The target was the plasmid stabilization system protein ParE from Rhizobiaceae: MSVGRSPAIKRRRVAYTTTARADLRAIHRHIAHQDPPAADRFILDVHAKMLHLADLGLTGIDRHEVSPGLRSFAYRDRAVYFRLTDSHLHIIRILHGRQSLSPDDFTESET

The starting nanobody, numbered sequentially like the target, was: DVQLQASGGGSVQAGGSLRLSCVASQNIDIFGMKGWYRQVPGSQRERVALIFDKLTFYAGSVEGRFTISRDNAKNSIYLQMNNLKPEDSAVYYCRADGLRDYWGQGTQVTVSS

The predicted pose of the binder on its target:
């Protein structure tokens, strides 16, 4: 059996799930009510951080206690939850940092 | 650096349609938000439509009439403008905002009543 880990950096592409996109839209709408440019900057900043993690092969914080394979990265008063494959960083949810978590918050339905 | 070339403007009567195009010199998809802004002389640029991933955002005055889209293979974004009104007359600029902020040169849209 060969070791599956590369010796240096495992670069990944960033992808958003349907629920992650819904979270972004809701956050953007909330901020834009008072400050539309700040709403745009929030989305850009989160995306830039996730691209940085993906490009550098960083894996965030292990959150297996919530759901198998789940990871997180804190940004301002939010937490970005994601899962990793060899090729992708899949953003699952973007929730308030103090929000109670359930495994059901991170389940994808195939239809 | 990235250069953005906007095109597709012109003159049209109210109720008509136009499609704006913005071609980037490099792939800009992975760097952030792309969009269209417009400006009437003497006013600040107004945000019209933005696209980020599969998310789209519109100014209230154009929602339901304008549609932003992109074609990654052509490094392009588009603005389909339907049911145009005289108040839509402006210079339209495309923007790619990410690690760096890039603007196209603008394309004039004139809607006559």
């Amino acid at each position: 059996m060969s070791v599956g880990r590369s010796p240096a950096i495992k670069r990944r592409r960033v992808a958003y799930t349907t629920t992650a996109r819904a979270d972004l839209r809701a956050i953007h709408r909330h901020i834009a009510h008072q400050d539309p440019p700040a709403a745009d900057r929030f989305i850009l900043d989160v995306h830039a951080k996730m691209l940085h993690l993906a490009d550098l092969g960083l894996t965030g914080i292990d959150r297996h206690e919530v759901s198998p394979g789940l990871r997180s990265f804190a940004y301002r008063d939010r937490a970005v939850y994601f899962r990793l494959t060899d090729s992708h960083l899949h953003i699952i949810r973007i929730l308030h940092g103090r929000q109670s978590l359930s495994p059901d918050d991170f389940t994808e339905s195939e239809t | 650096d990235v250069q953005l070339q906007a095109s597709g403007g012109g003159s049209v009567q109210a109720g008509g349609s136009l499609r704006l195009s913005c071609v980037a010199s490099q792939n800009i998809d992975i760097f952030g938000m792309k969009g269209w802004y417009r400006q009437v002389p003497g006013s600040q640029r107004e945000r019209v439509a933005l696209i980020f991933d599969k998310l789209t955002f519109y100014a209230g005055s154009v929602e339901g009439r304008f549609t932003i889209s992109r074609d990654n293979a052509k490094n392009s974004i588009y603005l389909q403008m339907n049911n145009l009104k005289p108040e839509d007359s402006a210079v339209y600029y495309c923007r790619a905002d990410g690690l760096r902020d890039y603007w196209g040169q603008g394309t004039q849209v004139t809607v006559s009543s």

Every structure and outcome here was computed, so a prediction, not an experiment, decided each verdict.

The first step edited the binder from F to P at position 57, in CDR2, and from D to S at position 97, in CDR3. F57 had rested against the target's H28 and I43, and D97 against its L44. Honestly, the double mutant looked far worse in the prediction. No reliable pose emerged, and either edit could have been responsible. The starting design remained the parent, meaning the best design so far.

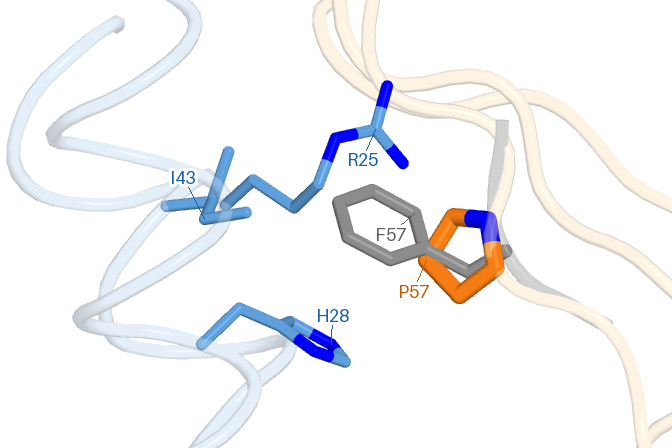
F to P at position 57, overlaid on the earlier pose near target R25, H28 and I43, with the old side chain gray, the new one orange and target residues blue. These views use one predicted model apiece and draw its polar contacts as dashes; only those that persist from model to model count as bonds in the text.

Next came F to L at position 52, in CDR2, where the ring had touched the target's Y16, L24, I43 and H47. What this edit produced was essentially unaltered predicted binding, so the parent stayed. Leucine reached only Y16 and H47, suggesting that a smaller hydrophobic side chain could suffice.

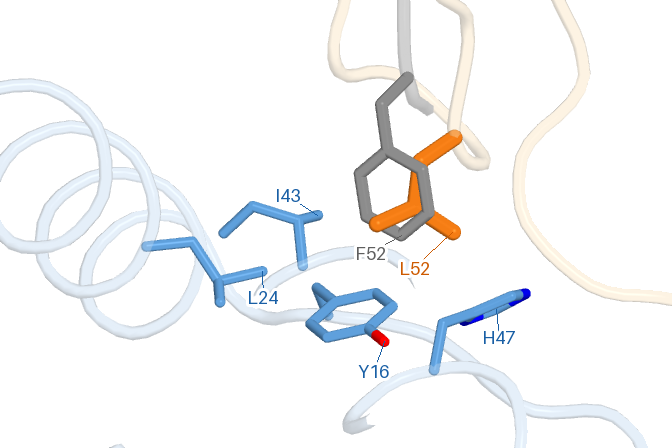
F to L at position 52, with target Y16, L24, I43 and H47.

Then came I to V at position 30, in CDR1, and D to E at position 53, in CDR2. I30 had no steady contact, while D53 formed a salt bridge with the target's R21. I'd call the pair neutral for predicted binding, and neither was kept. V30 made no steady contact either, and E53 traded the bridge for packing against target Y16.

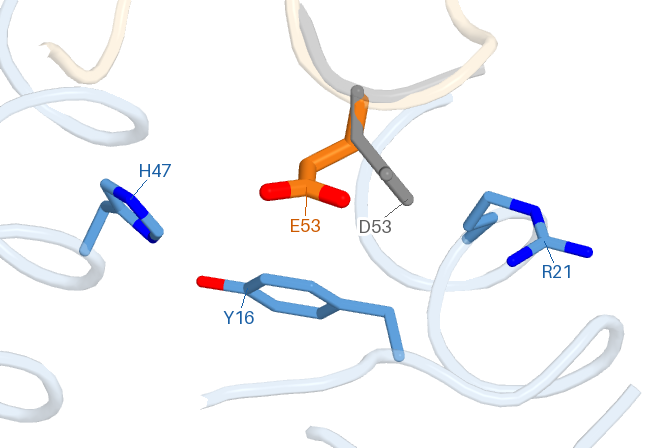
D to E at position 53, with target Y16, R21 and H47.

In CDR3, one step combined D to F at position 97 with G to S at position 98. D97 had lain against the target's L44, and G98 had no steady partner. Honestly, this mutant looked like an improvement in the model, and it became the parent. F97 covered target L44 and A48, S98 grazed L51, and the binder's F31 picked up target R13. A ring plausibly suited that nonpolar helix face better than a carboxylate, though the edits shared the credit.

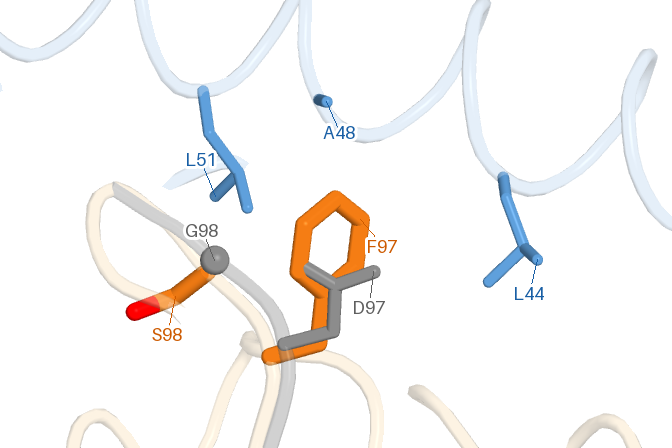
D to F at position 97 and G to S at position 98, with the old binder overlaid on the new pose near target L44, A48 and L51.

Next were F to H at position 57 and F to V at position 97, replacing the rings that met target H28 and I43, and L44 and A48, respectively. What they produced was much weaker predicted binding, and both were dropped. The model could not place the binder confidently, perhaps because both patches lost hydrophobic cover.

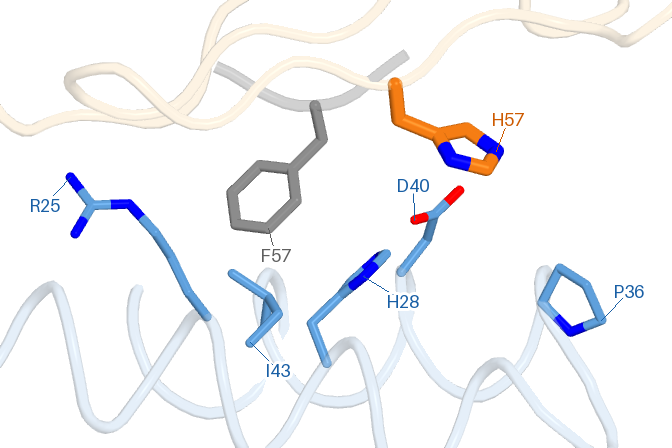
F to H at position 57, with target R25, H28, P36, D40 and I43.

Then came K to Y at position 54, in CDR2. The lysine had packed against the target's R21, despite their like charges, and hydrogen-bonded to the backbone of target T111. I'd call this a heavy loser for predicted binding, and the parent stood. Y54 still touched R21, but the hydrogen bond vanished and the pose shifted, costing binder F31, F52 and L99 contacts. The rigid ring may have fitted poorly where a flexible chain had sat.

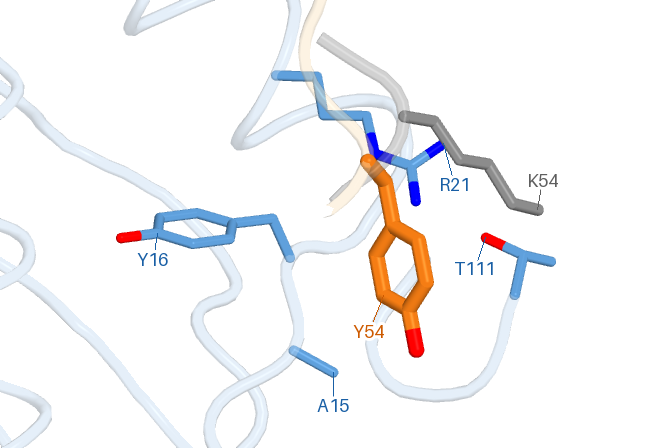
K to Y at position 54, with target A15, Y16, R21 and T111.

Another step paired K to R at position 54, beside target R21 and T111, with L to Y at position 99, in CDR3. L99 had leaned on the target's L51, H52 and D55. Honestly, the modelled mutant looked like a big step backward, and it was discarded. R54 preserved the lysine's contacts, whereas Y99 touched only target A48 and binder F31 lost target R13. That cast suspicion on the tyrosine without clearing the arginine.

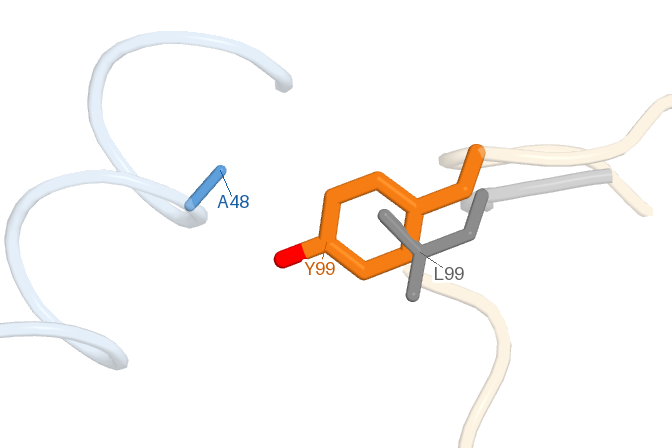
L to Y at position 99, with the old binder overlaid on the new pose near target A48.

Next came G to V at position 32, in CDR1, and F to D at position 52. G32 had just brushed the target's H47 and L51, while F52 met its Y16, L24 and H47. What the pair produced was far weaker expected binding, so neither stayed. There was no trustworthy pose. Burying a charge at 52 could have been costly, but the valine's share was unknown.

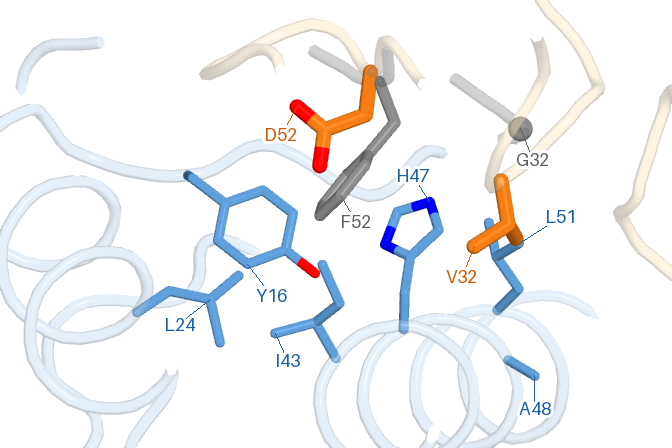
G to V at position 32 and F to D at position 52, overlaid on the earlier pose near target Y16, L24, I43, H47, A48 and L51.

The following step was F to N at position 57, alone, replacing the ring against target H28 and I43. I'd call it a severe loser for predicted binding, and it was rejected. This single edit left no dependable pose, suggesting that a small polar amide could not replace the ring's broad packing.

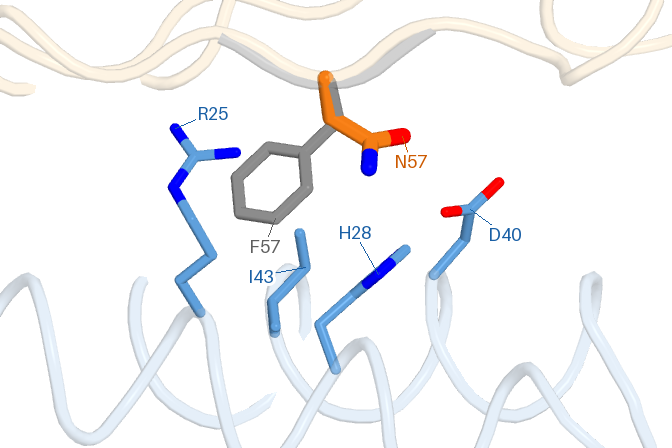
F to N at position 57, overlaid on the earlier pose near target R25, H28, D40 and I43.

Then came F to E at position 57, facing target H28 and I43, with F to I at position 97, facing target L44 and A48. Honestly, this mutant looked far worse in the model, and the parent held. Again the pose was uncertain. Losing F57 might have been enough, so this said little about isoleucine at 97.

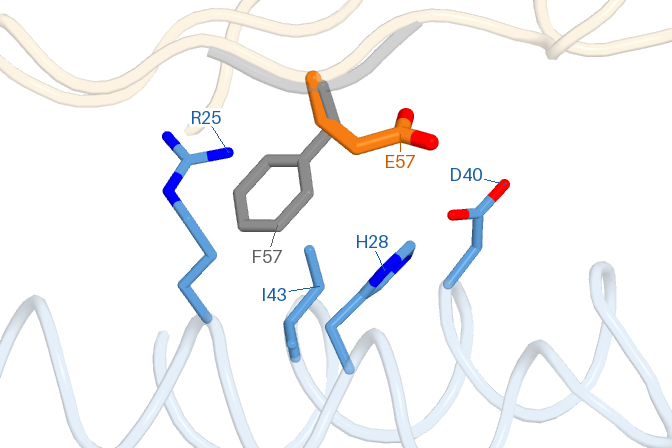
F to E at position 57, overlaid on the earlier pose near target R25, H28, D40 and I43.

D to E at position 53 returned, now by itself. In this parent, D53 touched the target's Y16 and formed the salt bridge with its R21. What the edit produced was about the same predicted binding, and it was not adopted. E53 retained only the Y16 contact, so the bridge appeared dispensable.

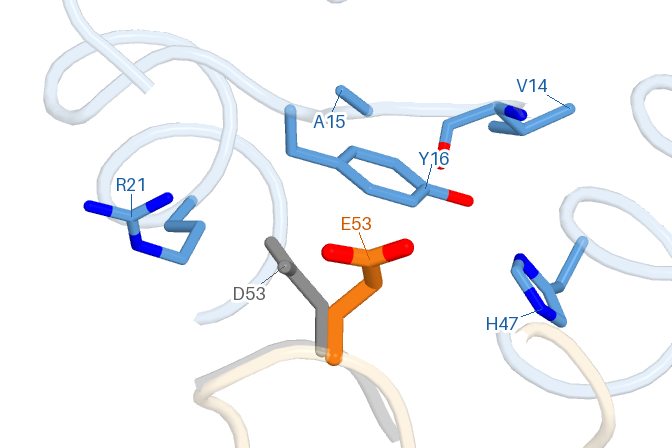
D to E at position 53, with target V14, A15, Y16, R21 and H47.

Next was F to Q at position 52, where the ring sat among target Y16, L24 and H47. I'd call it a major loser for modelled binding, and F52 stayed. No convincing pose was found. Since similarly sized leucine had been tolerated earlier, polarity was the likelier problem.

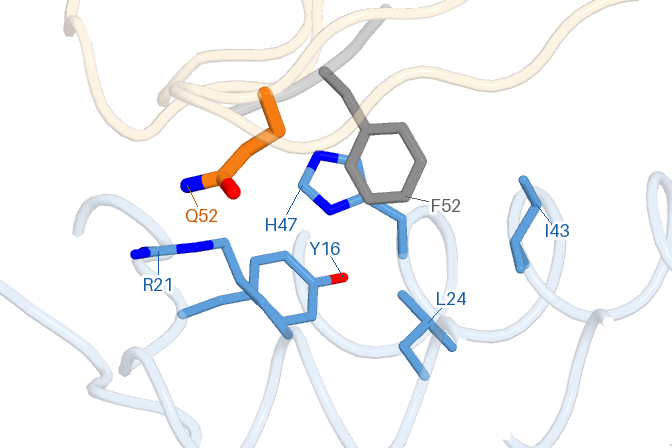
F to Q at position 52, with target Y16, R21, L24, I43 and H47.

Then came S to N at position 98 and L to Y at position 99. S98 had grazed the target's L51, and L99 had touched its L51, H52 and D55. Honestly, the prediction looked like a step backward, and both were dropped. The new residues kept those contacts, and Y99 added a hydrogen bond to target D55. However, binder F31, F57 and F97 lost target R13, I43 and L44, respectively, which probably outweighed that bond.

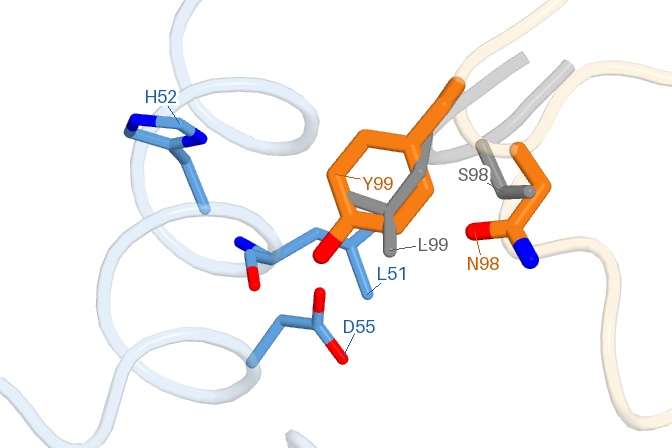
S to N at position 98 and L to Y at position 99, with target L51, H52 and D55.

The next edit was G to W at position 32, where glycine had only skimmed the target's H47 and L51. What it produced was tighter predicted binding, giving a new parent. W32 spread across target L44, H47, A48 and L51, apparently filling vacant space along the helix. The pose shifted, bringing binder M33, R47 and F57 new contacts, while F31 and F52 lost some and D53 lost its salt bridge.

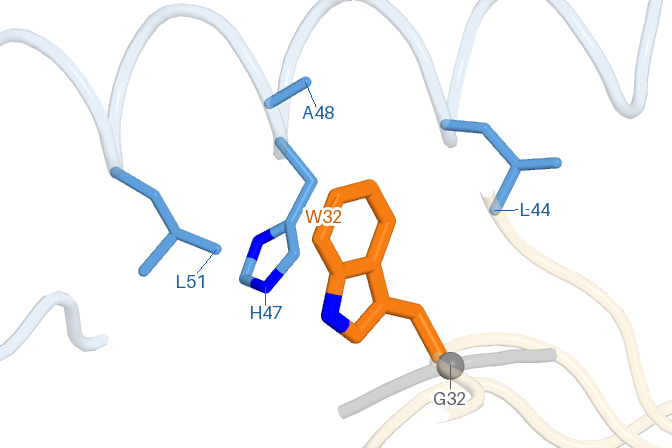
G to W at position 32, with the old binder overlaid on the new pose near target L44, H47, A48 and L51.

Back in CDR3 came R to V at position 95 and R to N at position 100. R95 had lightly touched the target's D40, and R100 had no steady contact. I'd call the pair a winner for predicted binding, and both entered the parent. Neither new residue held a steady contact, but binder Y37 gained a hydrogen bond to target D40, and binder R47 and L50 packed against that aspartate. Binder R47 and F57 gave up their recent contacts with target P36 and R25. Removing the long R95 may have made room around D40.

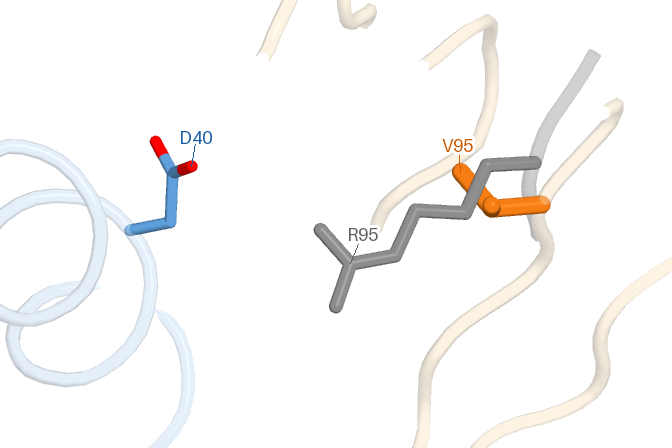
R to V at position 95, with target D40.

Then came V to R at position 95 with S to N at position 98, neither site being in steady contact. Honestly, the modelled mutant looked much worse, and the parent stayed. The replacements found no steady partners either. Binder Y37 lost its bond to target D40, R47 its packing there, and F52 its contact with target L24, suggesting an indirect effect.

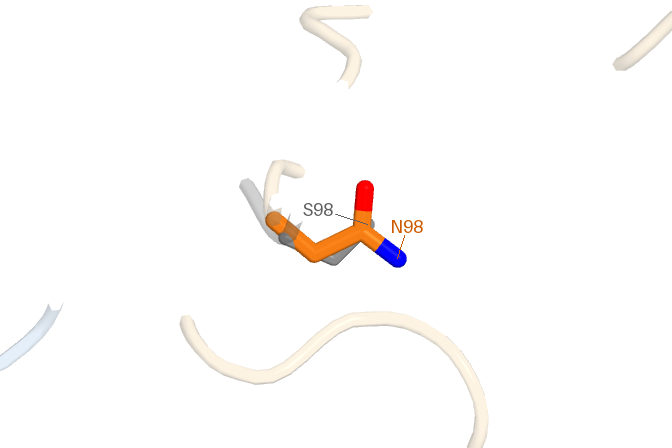
S to N at position 98, with no target residue close enough to draw.

Another step joined D to S at position 29, in CDR1, with V to R at position 95, again at sites without steady contacts. What it produced was weaker predicted binding, and it was set aside. Neither replacement engaged the target, but the Y37 bond and the R47 and L50 packing at target D40 disappeared. Both steps restoring R95 had disturbed this cluster, implicating the arginine, though it was never tested alone.

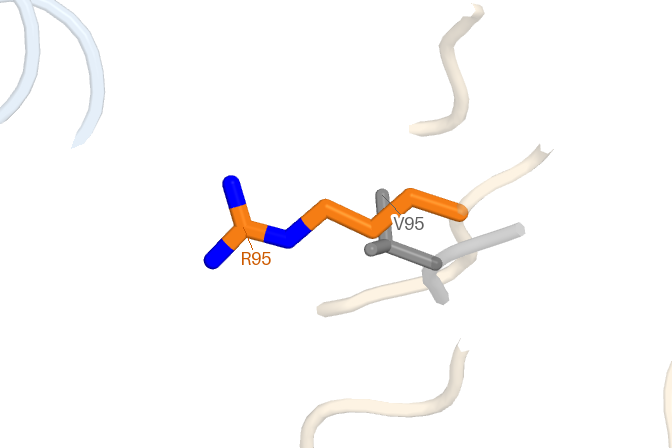
V to R at position 95, with no target residue close enough to draw.

The best design carried W32, V95, F97, S98 and N100. It had a confidently modelled interface and was predicted to bind far better than the start: DVQLQASGGGSVQAGGSLRLSCVASQNIDIFWMKGWYRQVPGSQRERVALIFDKLTFYAGSVEGRFTISRDNAKNSIYLQMNNLKPEDSAVYYCVAFSLNDYWGQGTQVTVSS

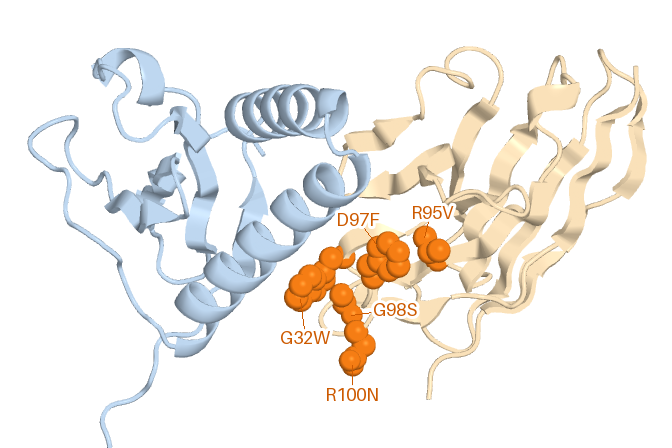
The final complex, with the target pale blue, the binder pale orange and side chains differing from the start as orange spheres.

So what did this target want? The predictions favored hydrophobic cover for its helices: a large aromatic at binder position 32 over target L44, H47, A48 and L51, phenylalanine at 57 against H28 and I43, and phenylalanine or leucine at 52 by Y16 and H47. Binder F97, M33 and L55 completed that packing.

Around it, they favored lysine at binder 54 and polar partners for target D40, namely binder Y37 and R47, with a small residue at 95 nearby. Binder D53 and D101 formed salt bridges with target R21 and R41 in the final model, though the former seemed optional.

The predictions argued against polar replacements at binder 52 or 57 and tyrosine at 54. More tentatively, since these edits always came in pairs, they disfavored arginine at 95, asparagine at 98 and tyrosine at 99.